Designing a minibinder for a DUF503 protein

The target is a DUF503 domain-containing protein from Gammaproteobacteria.

Target sequence: MHIGILTMTFALPRCDSLKEKRQRMGGLHQRYGRHPAVAVCESGARDSLTTSEWTFVVTGPSVPEVESLRSEIEDRLQRGVDGRVTEAHREML

Starting binder: MRVDERIFRKYLEDIRAAQIPADAFKLFKFLTDYIYYELVHDGDDLSDEEIRELYEFLEEGRRAVERAVRRSR

This is the structural model for those sequences.
Amino acid sequence: MHIGILTMTFALPRCDSLKEKRQRMGGLHQRYGRHPAVAVCESGARDSLTTSEWTFVVTGPSVPEVESLRSEIEDRLQRGVDGRVTEAHREML
Amino acid sequence: MRVDERIFRKYLEDIRAAQIPADAFKLFKFLTDYIYYELVHDGDDLSDEEIRELYEFLEEGRRAVERAVRRSR
Repeated sequence: MHIGILTMTFALPRCDSLKEKRQRMGGLHQRYGRHPAVAVCESGARDSLTTSEWTFVVTGPSVPEVESLRSEIEDRLQRGVDGRVTEAHREML
Repeated sequence: MRVDERIFRKYLEDIRAAQIPADAFKLFKFLTDYIYYELVHDGDDLSDEEIRELYEFLEEGRRAVERAVRRSR
């Protein structure tokens, strides 16, 4: 089993409350954490209304499979998140 | 507090005690599923402190998975 990390930072324009932030970002777990090889958590910027940091813990039987899944997650987030991706960082554990 | 912290503490203890990374990951994944279920369905009824505590369990669980991987090397 190989485990890799994808950490992504989002800008959230016009977010007026932590409740709204939670609603806009809360679906990330539902949409992207359904994959049995992926766990999703918010990992930073919890007190900011305009920034959110999320970490995806990704597993697979090989490094290329982990890399491929991280790339798929990143591509889907750039197209579908209610916000703008400003940073993405990857690390193999 | 509406959230039963004992369940989340148990998950965290089990993640920390896991002997192999695959077990730690699986337990952490269950922890994320449970916490986000609470945030989605009961989030409006939780205080800011309760929400912060849920996020702290997630952060500690993630760190515990990373430590389990490092121990296995």

All structures and outcomes here are computed, with the predicted interface judged in place of any measurement.

Problem: In round 1, what does L39A do in the binder's second helix?

Solution: Computed binding goes down. Leucine rests against target R22, while alanine makes no lasting contact. Binder Y36 also loses its hold on target C41, E42 and W54, so the leucine may help seat its neighbor. The starting design remains the running best, and a mutation is carried forward only if it improves on the running best.

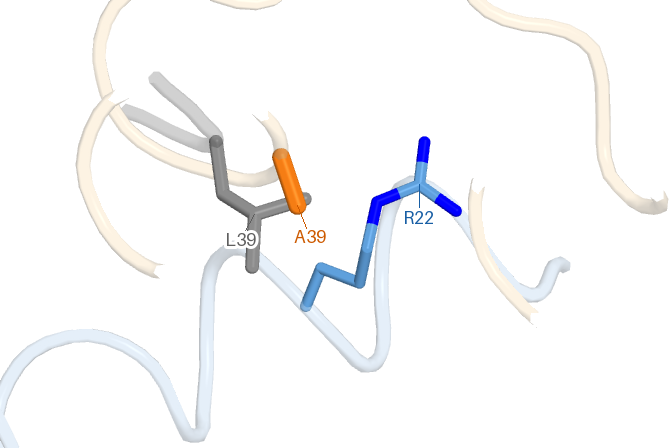
L39A near target R22, with the old side chain in gray, the new one in orange and the target in blue. Throughout, dashed lines are the polar contacts of just the one model drawn; the text counts only contacts that most of the models share.

Problem: Round 2 tries K29L in the same helix. How does leucine compare with lysine?

Solution: Computed binding drops sharply. The lysine donates hydrogen bonds to the backbone of target G33, H35 and V38. Leucine preserves the nonpolar contacts with target P36 and A39, but its side chain cannot hydrogen bond, which probably explains the loss.

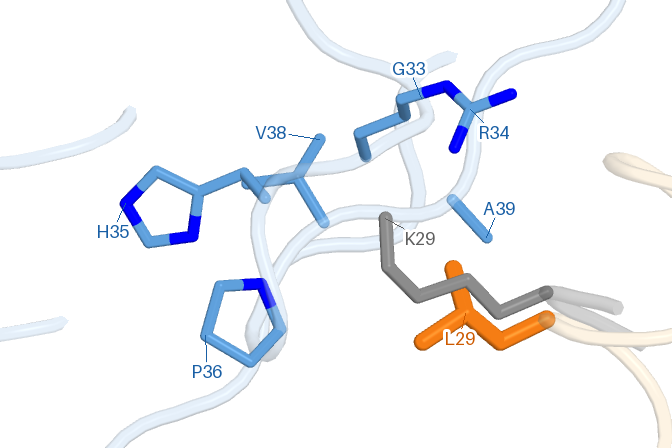
K29L beside target G33, H35, P36, V38 and A39.

Problem: What happens in round 3, when K29D reverses the charge?

Solution: Again, computed binding goes far down. Aspartate touches only target A39. Its carboxylate accepts hydrogen bonds, as backbone carbonyls do, so it is a poor substitute for the lysine's donating amine.

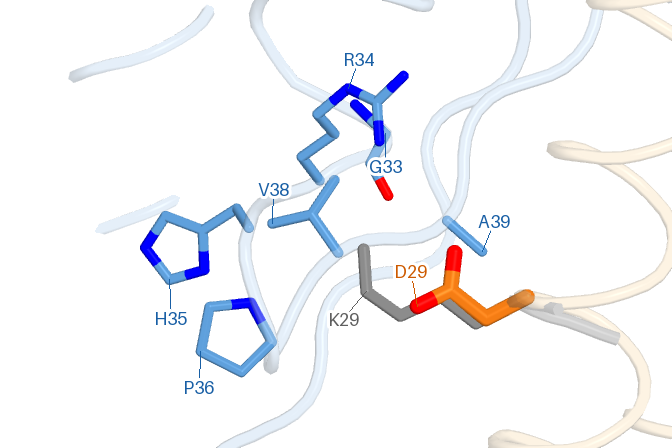
K29D with target G33, H35, P36, V38 and A39.

Problem: Round 4 moves to a binder loop. What comes of D44L?

Solution: Computed binding holds about level. The aspartate's salt bridge with target K19 disappears, and leucine finds no regular partner. That bridge appears to be worth little, as is common for charge pairs exposed to water. D44 stays.

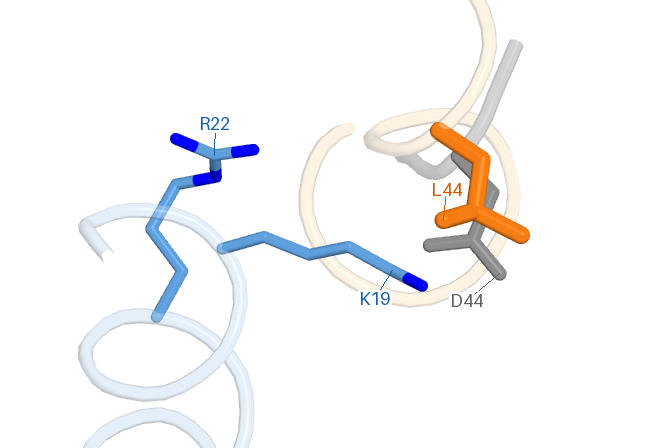
D44L near target K19 and R22.

Problem: How does the binder's second helix respond to T32P in round 5?

Solution: There is a large fall in computed binding. Threonine only grazes target H29 and V40, and proline actually gains a contact with target C41, so the contacts don't explain it. A plausible cause is strain, since proline lacks the backbone NH that a helix needs.

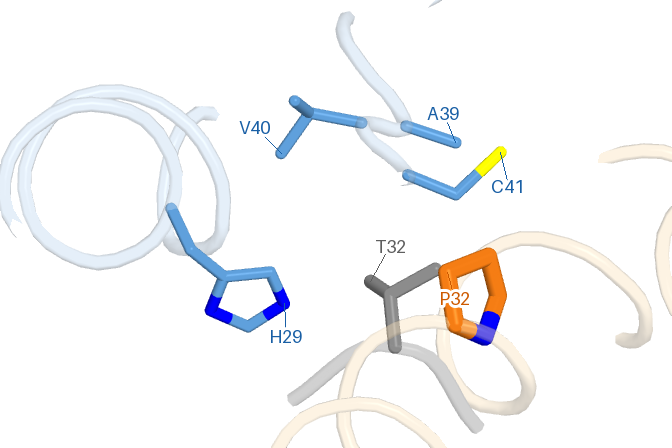
T32P among target H29, A39, V40 and C41.

Problem: Round 6 puts glutamate in the second helix. How does K29E fare?

Solution: Computed binding goes down, though less steeply than with leucine or aspartate. Glutamate keeps the contact with target A39 and loses those with target G33, H35, P36 and V38. Every replacement tried here gives up the backbone hydrogen bonds, which suggests they are the lysine's main contribution.

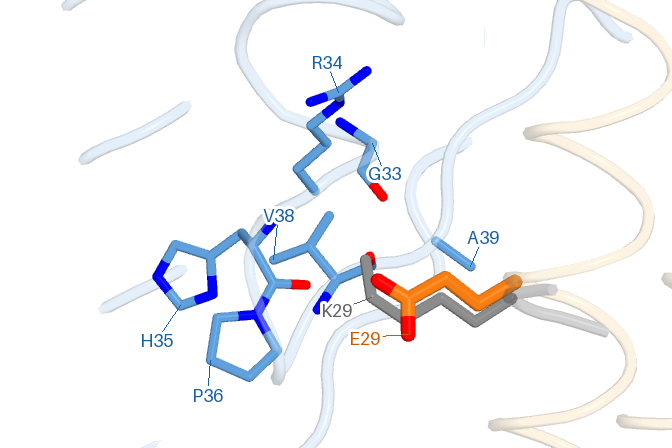
K29E alongside target G33, H35, P36, V38 and A39.

Problem: What does D33S, one helical turn further along, do in round 7?

Solution: It leaves computed binding much as it was. Aspartate hydrogen bonds to target H29, which serine only brushes. Binder T32 picks up a hydrogen bond to that histidine and may compensate. The running best is unchanged.

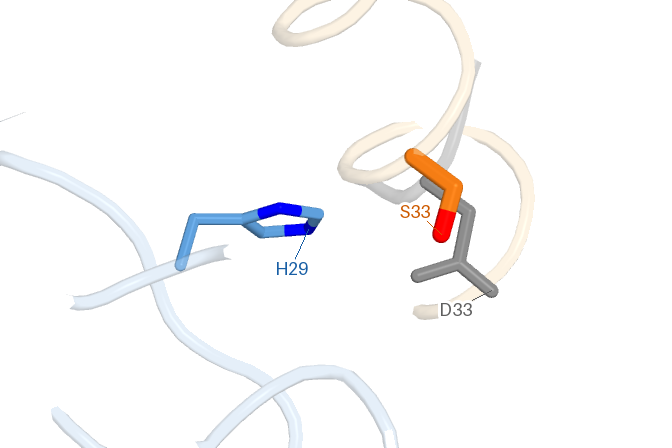
D33S next to target H29.

Problem: In round 8, what is the effect of I51L in the binder's third helix?

Solution: Computed binding hardly moves. Isoleucine and leucine are nonpolar and equal in size, and both sit just at the edge of target R22, so the different branching probably has little to act on. I51 stays.

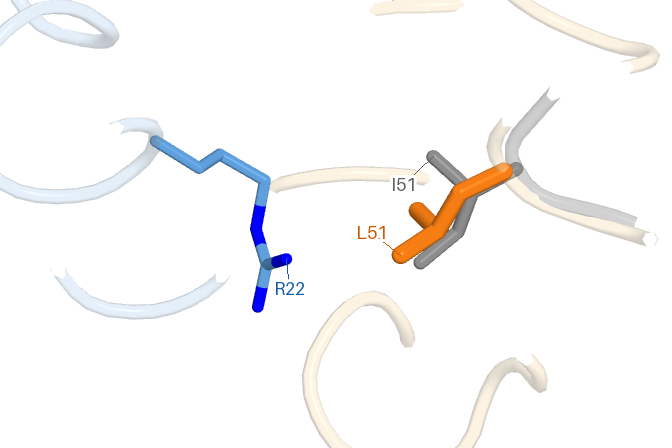
I51L near target R22.

Problem: Round 9 shortens an acidic side chain in the third helix. What follows from E59D?

Solution: Computed binding goes up. Both acids form a salt bridge with target R46, and the other change is that binder Y55 no longer leans on target E42. The contacts offer no clear reason for the gain, though a shorter side chain may give up less freedom when it pairs. E59D joins the running best.

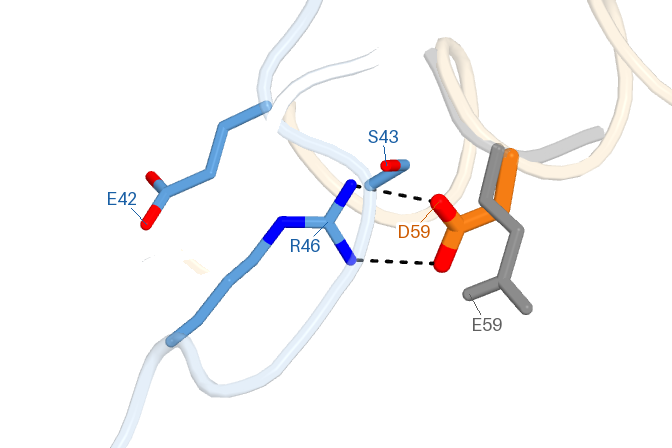
E59D with target E42, S43 and R46.

Problem: What does R73Q do at the binder's C terminus in round 10?

Solution: Computed binding is essentially unchanged. Glutamine keeps the hydrogen bond to the backbone of target L93 but no longer lies against that residue. Neither the extra contact nor the positive charge seems essential, and the mutation is set aside.

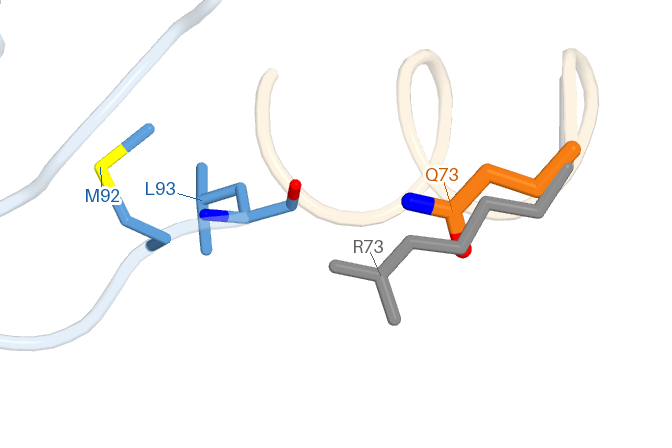
R73Q beside target M92 and L93.

Problem: Round 11 returns to the second helix. How does Y36L turn out?

Solution: Computed binding falls a long way. Tyrosine fits against target H29, C41 and W54 and hydrogen bonds to the backbone of target E42. Leucine retains only H29. The site likely needs the reach of a broad ring, perhaps with its polar tip.

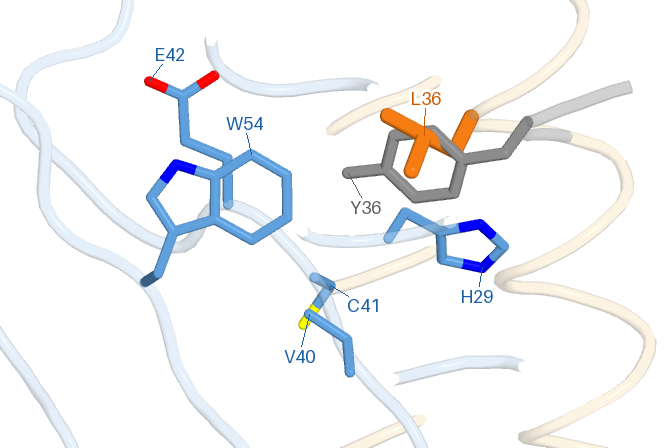
Y36L among target H29, V40, C41, E42 and W54.

Problem: What happens when round 12 brings tryptophan into the third helix with R52W?

Solution: No real change shows in computed binding. Neither arginine nor tryptophan keeps in touch with the target, so the large ring presumably has no target surface to bury. R52 stays.

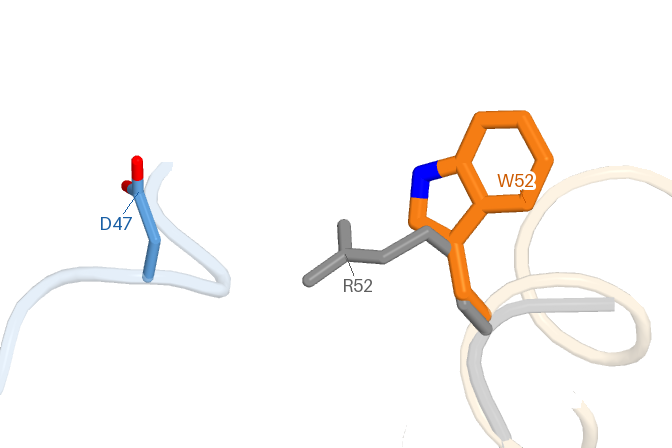
R52W with target D47.

Problem: Round 13 makes P21Y at the start of the second helix. What is the result?

Solution: Computed binding goes down. Proline just skims target I3, whereas tyrosine presses against target M1 and I3 and hydrogen bonds to the M1 backbone. These added contacts don't account for the decline. Proline often suits the first turn of a helix, and that support may matter more.

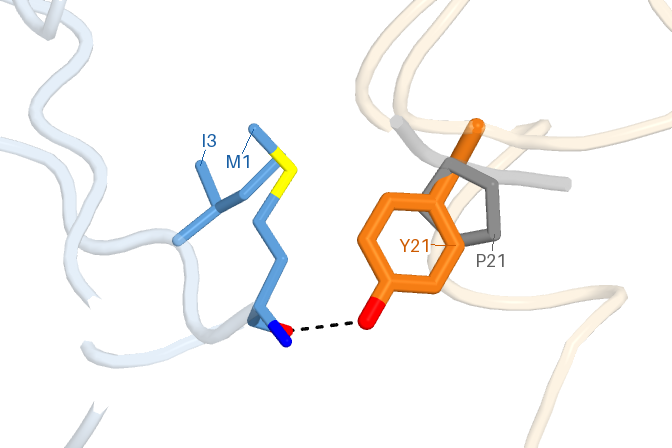
P21Y beside target M1 and I3.

Problem: In round 14, what does lengthening an acid with D33E do to the second helix?

Solution: Computed binding stays about the same. Glutamate loses the hydrogen bond to target H29 and only just reaches that residue. With serine also tolerated, this bond looks dispensable, although D33 remains in the running best.

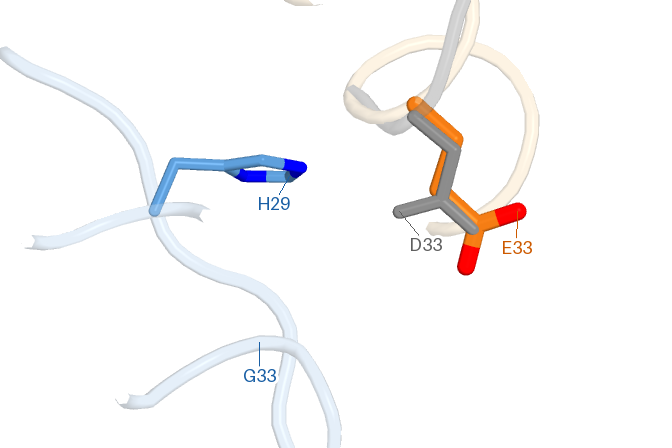
D33E near target H29 and G33.

Problem: Round 15 reverses a charge late in the third helix. What comes of E66R?

Solution: Computed binding rises. Arginine keeps the glutamate's contact with target L93 and adds a salt bridge with target E91, a likely source of the gain. Elsewhere, binder F28 reaches target V57, and binder T32 and I35 meet target C41, while some contacts fade, including the hydrogen bond from binder Y36 to target E42. The running best now carries E59D and E66R.

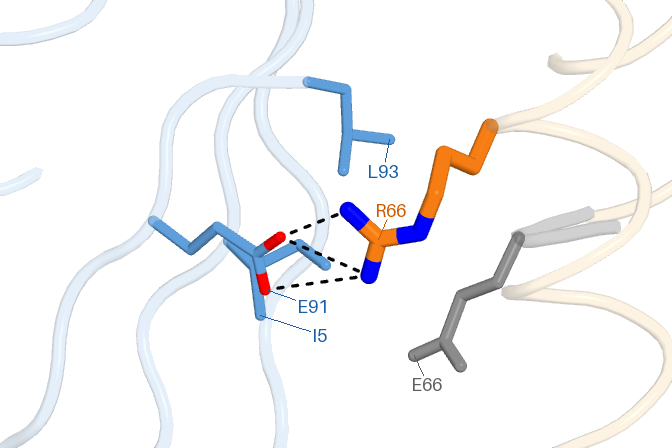
E66R with target I5, E91 and L93.

Problem: How does V40E, in the second helix, fare in round 16?

Solution: The effect on computed binding is negligible. Valine sits against target R22, but glutamate forms no salt bridge with it and merely grazes target G26. The contacts that shifted elsewhere in round 15 revert, hinting that E66R owes its gain more to its salt bridge than to them. V40 stays.

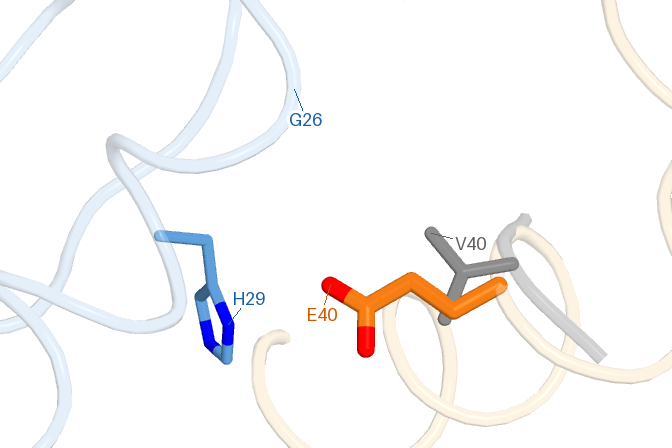
V40E near target G26 and H29, with the old binder laid onto the new pose.

Problem: Round 17 tries Y36L with E66R now present. What happens on this background?

Solution: Computed binding plunges once more. This time leucine touches target W54 as well as H29, but it still misses target C41 and E42, and binder T32 and I35 also let go of C41. Both attempts suggest that leucine cannot span the surface that tyrosine covers.

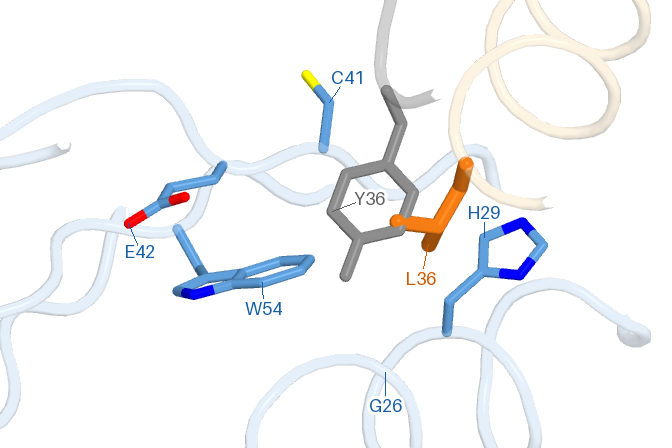
Y36L among target G26, H29, C41, E42 and W54.

Problem: What does F28V do in the second helix in round 18?

Solution: It sends computed binding far down. Phenylalanine lies across target A39 and V57, on the target's strands, while valine makes no sustained contact. The smaller residue probably leaves this nonpolar patch uncovered, and its branched shape is also less suited to a helix.

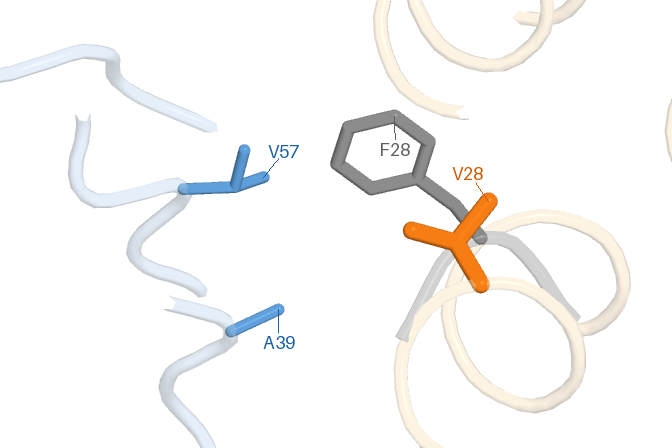
F28V facing target A39 and V57.

Problem: Round 19 makes F25L, one turn earlier. How does leucine do here?

Solution: Computed binding goes down steeply. Phenylalanine spreads over target A37, V38, A39, V57 and T59, and leucine holds only V57 and T59. The binder's pose shifts, and binder F28 slips off target V57. The ring appears to anchor the helix in a way that a smaller nonpolar side chain cannot.

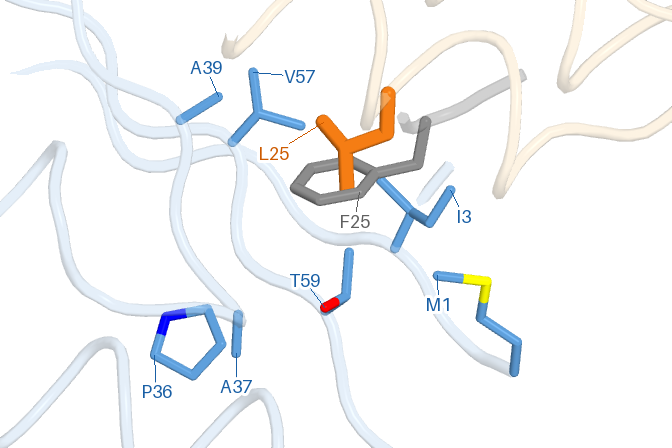
F25L with target A37, A39, V57, T59 and nearby residues.

The best design overall is the one from round 15, carrying E59D and E66R. Its computed binding is far above that of the starting design, and its interface is predicted with confidence.

Final binder: MRVDERIFRKYLEDIRAAQIPADAFKLFKFLTDYIYYELVHDGDDLSDEEIRELYEFLDEGRRAVRRAVRRSR

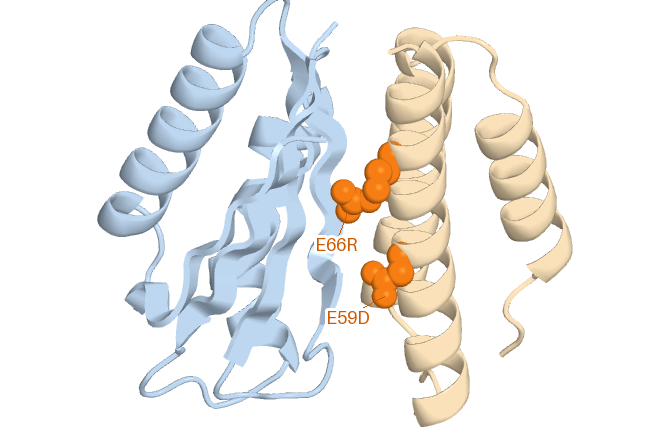
The final complex, with the target in pale blue, the binder in pale orange and the side chains that differ from the start as orange spheres.

The predictions favor a binder whose second helix lays aromatic rings across this target. Binder F25 and F28 cover the patch around target A39 and V57, and binder Y36 spans target H29, C41, E42 and W54. Between them, position 29 is best served by lysine, a long donor that reaches the backbone of target G33, H35 and V38. Leucine is preferred to alanine at binder position 39, and proline to tyrosine at 21.

On the third helix, the predictions favor arginine at position 66, opposite target E91. They also favor aspartate over glutamate at 59, although its salt bridge with target R46 is not seen in the final model. Binder positions 33, 40, 44, 51, 52 and 73 tolerate the substitutions tried.

The changes predicted to cost the most are shrinking the aromatic anchors, replacing K29 and putting proline in the middle of the second helix.